Q: What is the target, and where does the binder sit?

A: It is an ACT domain-containing protein from Bacillota. The binder, a nanobody, is modelled against its beta strands, the adjoining loops and one spot on a helix.

Q: The target sequence is: MLVNQIAVFLENRKGRICEFSRVLKEADVNIQAMSIADTMEYGILRAITDNNEKAIKVLKENGFNVASTDLVGFKVDDKPGEMYKVLQILDEHKINIAYLYSFARAGAAKSVILLKVDDNDETMKILKASGINLIDDNVL

The starting nanobody is: EVQLVESGGGQVETGGSLRLSCQASGSNFGLLIVAWFRQRPGKEREFVATINLYTGFTTYGSSVKGRFTISRDNAKSTVYLQMNSLKPEDTAVYYCYAGNDVSYSWGQGTQVTVSS

How should I read the results?

A: Structures and binding outcomes alike are computer predictions, not measurements. Numbering runs sequentially along each chain, without an antibody scheme. Each design is compared with the template, the best so far.

Q: How do the nanobody edits Asn52Arg, Phe57Leu and Tyr97Arg affect binding?

A: Predicted binding suffers badly, and no reliable pose emerges. In the template, Asn52 hydrogen-bonds to the target's Asn65 and Val66 backbone, Phe57 rests on target residues 63 to 65, and Tyr97 meets target Phe9. No single edit can be blamed.

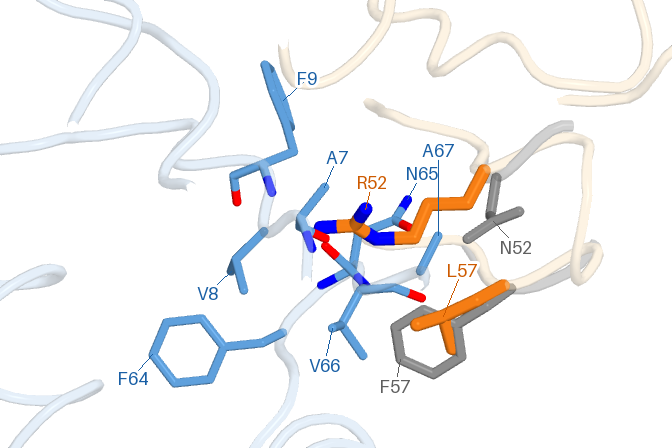
Asn52Arg and Phe57Leu overlaid on the template's pose near target Phe64, Asn65 and Val66, with old side chains gray, new ones orange and target residues blue. Throughout, dashed lines are the polar contacts of just the one model drawn; a bond that most other predictions lack is treated as absent in the text.

Q: Can I make Asn28Tyr, Asn52Leu and Val102Glu without losing binding?

A: No, binding is expected to drop sharply, with the pose uncertain. Asn28 only grazes target Asp118, but leucine cannot make Asn52's side-chain hydrogen bonds, and glutamate adds charge where Val102 lies against target Ala98, Tyr99 and Lys116. Either could be costly.

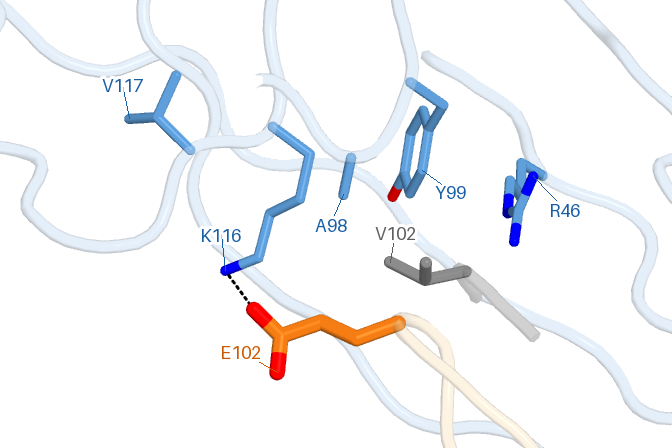
Val102Glu beside target Ala98, Tyr99 and Lys116.

Q: Does Asp101Ser hold the target more firmly?

A: No, far less firmly in the prediction, which finds no dependable pose. Asp101, in CDR3, forms a salt bridge with target Lys116 and hydrogen-bonds to target Thr69 and Tyr99, while its backbone bonds to target Arg46. Serine, shorter and uncharged, probably cannot sustain that network.

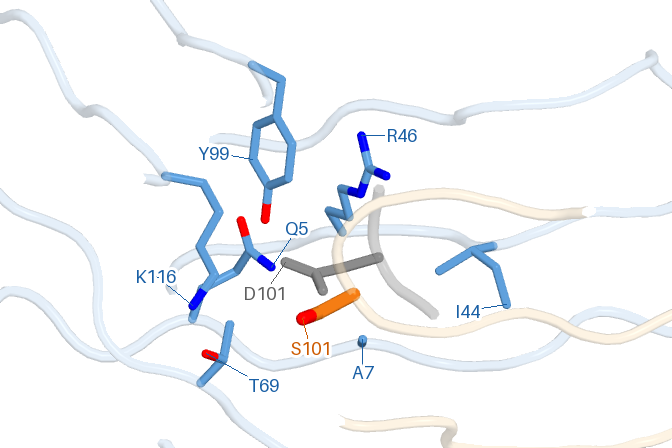
Asp101Ser among target Arg46, Thr69, Tyr99 and Lys116.

Q: Is the design with Asn52Ser, Phe57Val and Val102Asn a downgrade?

A: Yes, a large predicted downgrade, without a clear pose. Two CDR2 side chains near target Asn65 shrink, and a nonpolar contact with target Ala98 and Tyr99 turns polar. Their effects cannot be separated.

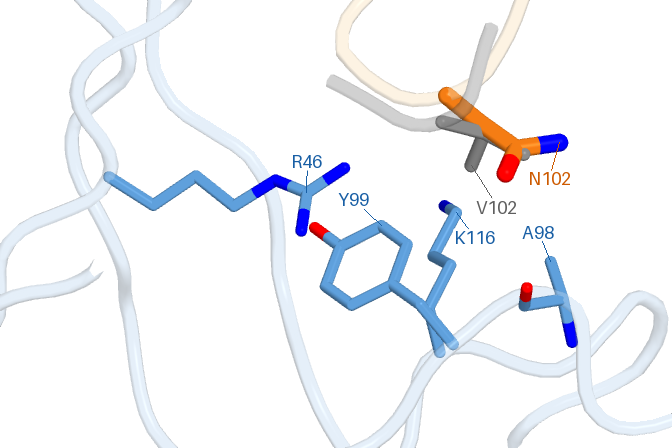
Val102Asn beside target Ala98, Tyr99 and Lys116.

Q: What is the effect of Asn100Leu?

A: It is strongly unfavourable for computed binding. Asn100 only brushes target Ile44, and the variant has no trustworthy pose, so contacts explain little. A small polar side chain here may help shape CDR3.

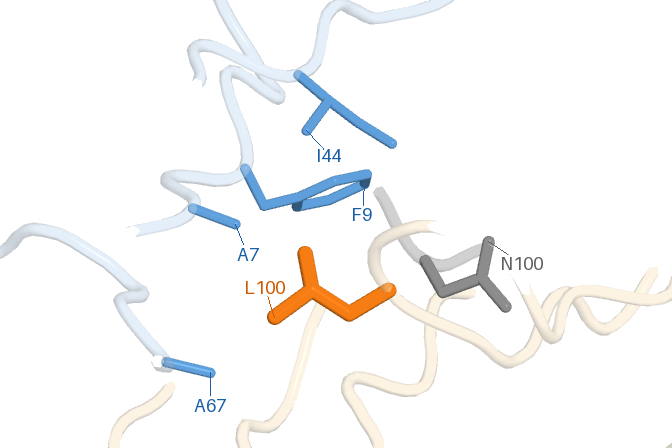
Asn100Leu near target Phe9 and Ile44.

Q: Is it safe to combine Tyr97Arg, Asp101Tyr and Tyr104His?

A: No, predicted binding falls steeply, leaving the placement unresolved. The edits remove the charge that pairs with target Lys116 and replace tyrosines touching target Phe9 and Thr39. Given the serine result, losing Asp101 might be enough.

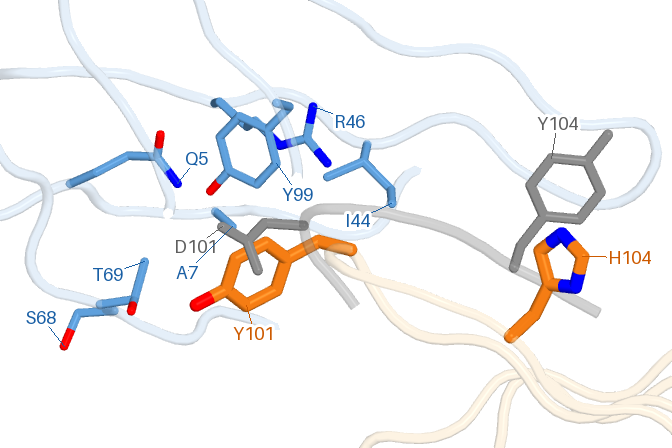
Asp101Tyr and Tyr104His with target Arg46, Thr69 and Tyr99.

Q: Does Val34Ala give a firmer hold than the template?

A: Yes, the modelled hold is firmer, and this becomes the template. Neither side chain at this CDR1 position steadily touches the target. Binder Ile51 gains a backbone hydrogen bond to target Asn65, while binder Phe29 and Tyr104 lose some packing. The benefit seems indirect, perhaps from how the loops settle.

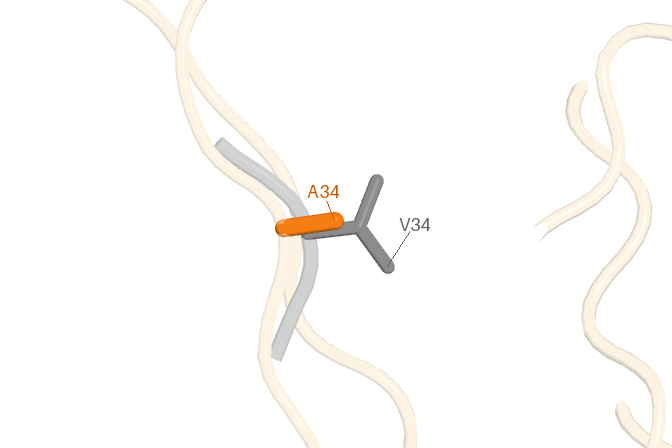
Val34Ala, with no target residue close enough to draw.

Q: Should Thr59Trp count as a downgrade?

A: Yes, a severe one in the prediction. Both residues lie against target Gly63. New packing appears on target Glu41 and Tyr42, and binder Asp101 loses its hydrogen bond to target Thr69. The bulky ring may disturb the fit, but the contacts offer no clear cause.

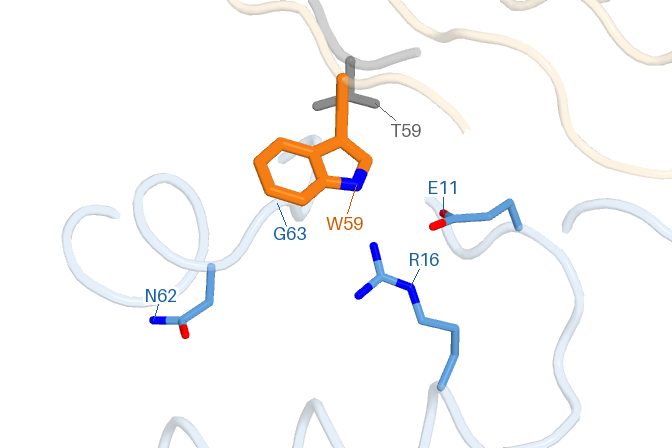
Thr59Trp near target Glu11, Asn62 and Gly63.

Q: What does Tyr54Lys do to binding?

A: Predicted binding improves, and the edit joins the template. Neither residue at this CDR2 position keeps a target contact, and binder Asn52 loses its hydrogen bond to target Asn65, so the contacts leave the gain unexplained.

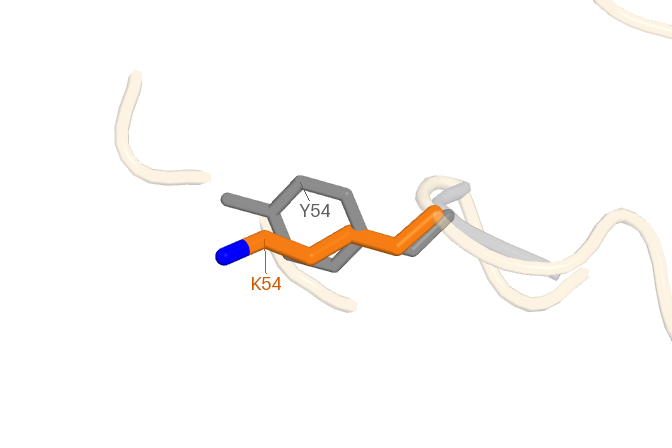
Tyr54Lys, with no target residue near enough to show.

Q: Can I use Asp101Arg and keep binding?

A: No, expect a steep drop, with no convincing pose. Arginine puts a long, positive side chain where aspartate pairs with target Lys116, plausibly turning attraction into repulsion.

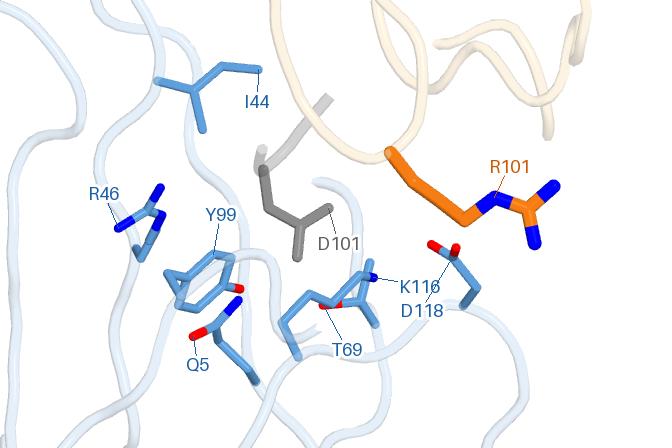
Asp101Arg overlaid on the template's pose near target Arg46, Tyr99 and Lys116.

Q: Is the target held more tightly with Thr59Gly?

A: No, about as tightly by prediction, so the template stays. A faint contact with target Gly63 disappears, while binder Asn52 regains its bond to target Asn65. The threonine side chain appears dispensable.

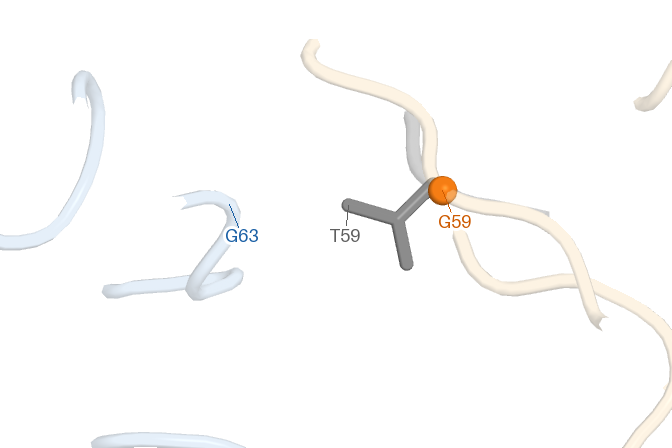
Thr59Gly beside target Gly63.

Q: Are Leu31Asp, Thr55Asp and Gly99Ala together a step down?

A: No, a predicted upgrade, and all three enter the template. Position 55, previously without steady contact, now forms a salt bridge with target Lys60. Ala99's methyl group rests on target Ile44, which glycine scarcely reaches. Position 31 still has no lasting contact. Both new interactions may help, though neither is tested alone, and the gain comes despite binder Asp101 losing its bond to target Thr69.

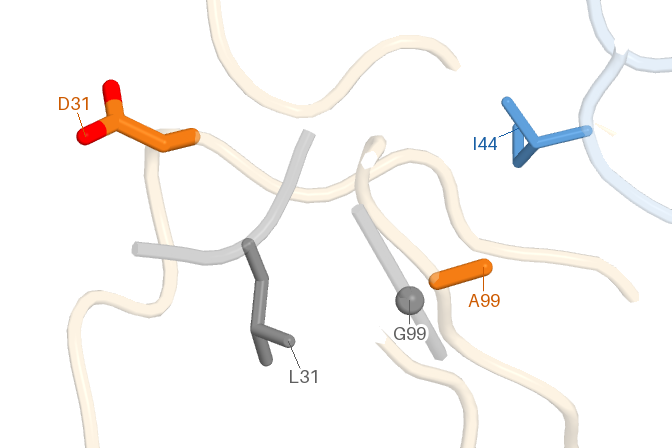
Gly99Ala and Leu31Asp, shown with target Ile44.

Q: How would you characterise Tyr97Trp, Asp101Glu and Tyr104His?

A: Very unfavourable for modelled binding. Yet Glu101 keeps the salt bridge to target Lys116, Trp97 still meets target Phe9 and reaches Tyr42, and His104 moves from target Asp38 to Tyr42. Binder Ala35 and Phe57 lose some packing, but that hardly explains so large a fall.

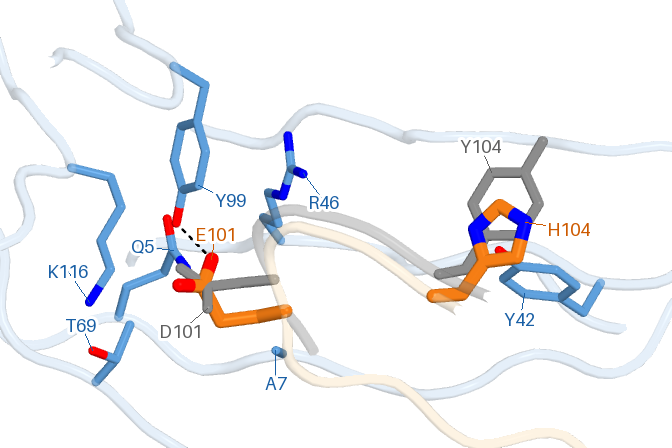
Asp101Glu and Tyr104His with target Tyr42, Tyr99 and Lys116.

Q: Can I introduce Asn100Asp without a loss?

A: Yes, binding is expected to hold steady, though the edit is not kept. Both residues just skim target Ile44. Unlike leucine, aspartate is polar, which fits a role in loop shape.

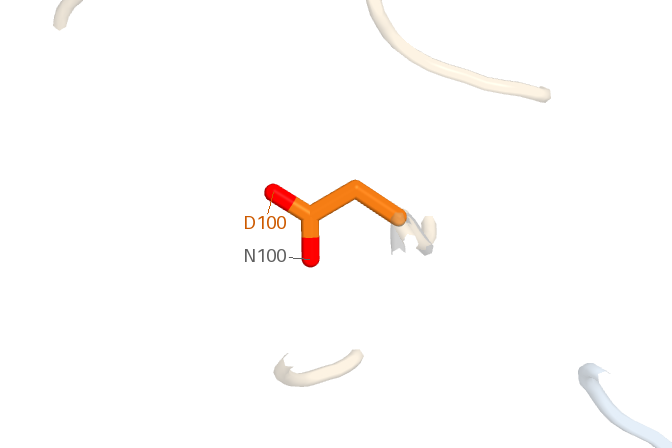
Asn100Asp, with no target residue within drawing range.

Q: Do Phe57Asp, Tyr97Arg and Tyr104Phe tighten the hold?

A: No, the computed hold is far weaker, and the pose shifts. Asp57 trades ring packing for a salt bridge with target Lys60. Phe104 moves from target Asp38 onto Phe9 and residues 42 to 44, while binder Ala35 and Phe37 leave Phe9 and Arg97 hardly reaches it. The new contacts apparently cannot replace the old.

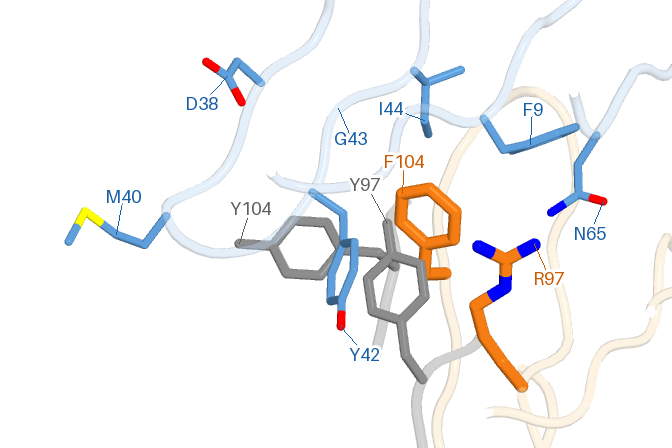
Tyr104Phe and Tyr97Arg near target Phe9, Tyr42 and Ile44.

Q: Is Ala35Val a downgrade?

A: No, it is predicted to be a lateral move, and the template is unchanged. Both side chains touch target Phe9, suggesting room for either small nonpolar residue.

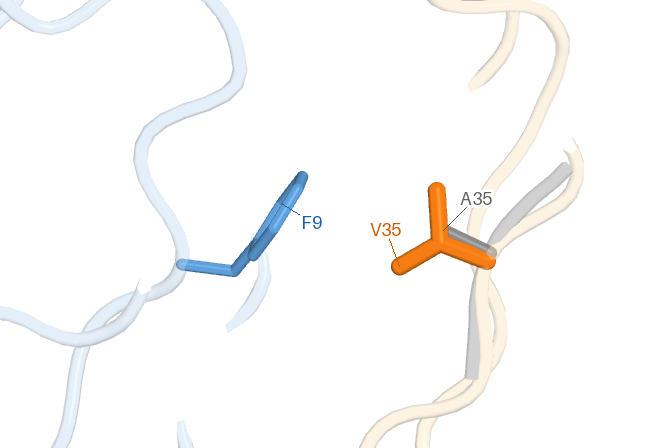
Ala35Val beside target Phe9.

Q: What effect does Phe57Ser have?

A: Predicted binding suffers greatly. The ring lies against target Lys60, Phe64 and Asn65, whereas serine only grazes Lys60 and Asn65. Binder Thr59 also loses its packing on target Gly63. This single edit suggests that the ring's broad surface matters.

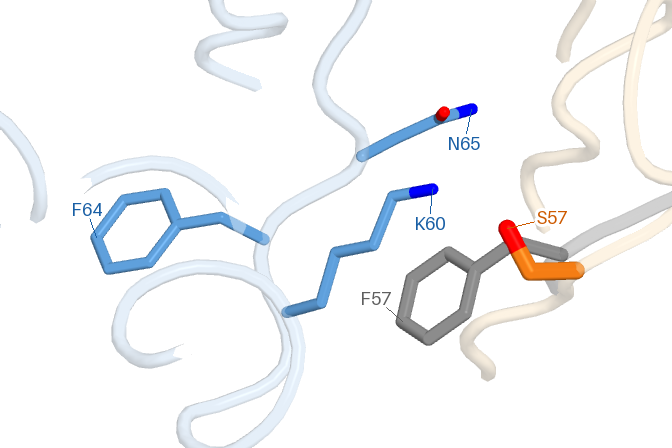
Phe57Ser near target Lys60, Phe64 and Asn65.

Q: Would binding survive Ile51Tyr?

A: Yes, it is predicted to stay level, and the template stands. Either residue makes only glancing contact with target Asn65, and small gains and losses elsewhere appear to balance.

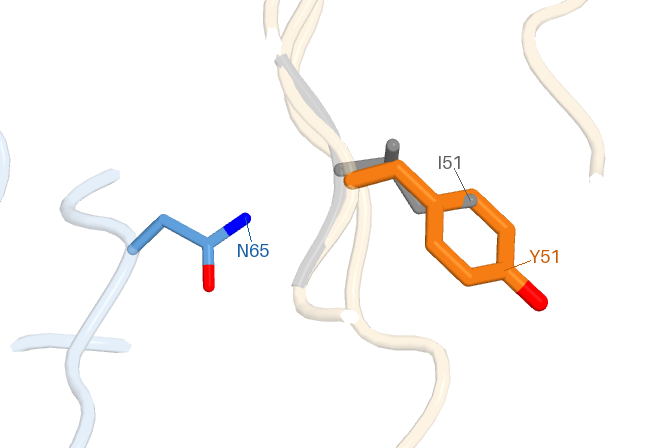
Ile51Tyr beside target Asn65.

Q: Which design is best overall?

A: The one carrying Leu31Asp, Val34Ala, Tyr54Lys, Thr55Asp and Gly99Ala. It is predicted to bind far better than the start, with a confidently modelled interface.

Its sequence is: EVQLVESGGGQVETGGSLRLSCQASGSNFGDLIAAWFRQRPGKEREFVATINLKDGFTTYGSSVKGRFTISRDNAKSTVYLQMNSLKPEDTAVYYCYAANDVSYSWGQGTQVTVSS

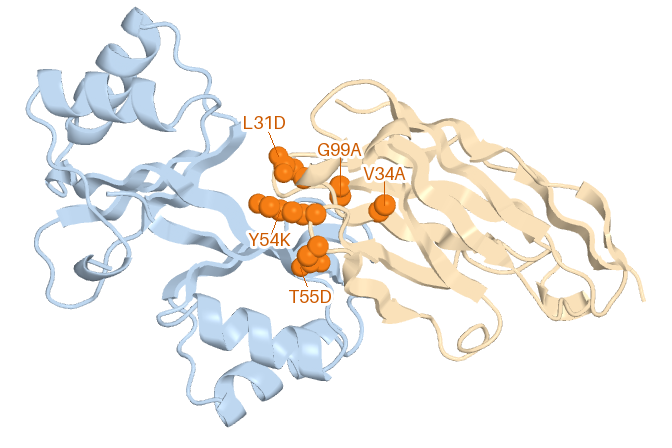
The final complex, with the target pale blue, the binder pale orange and side chains that differ from the start as orange spheres.

Q: What does this target want from a binder?

A: The predictions favour a largely nonpolar, aromatic surround for target Phe9, supplied by binder Ile33, Ala35, Phe37, Phe47, Thr50 and Tyr97, with Phe37 and Trp106 covering target Tyr42.

In CDR3, they favour Asp101 facing target Lys116 and Tyr99, with asparagine or aspartate at 100. Nonpolar Ala99 and Val102 add packing, though both are changed only alongside other edits. In CDR2, they favour a large ring at 57 and, less certainly, hydrogen-bonding Asn52 and an acid at 55 facing target Lys60. Ala34 and Lys54 help without steady contact.

They argue against serine or arginine at binder position 101, leucine at 100, serine at 57 and tryptophan at 59. Every design replacing Tyr97 also fares far worse in prediction, although that position is never changed alone.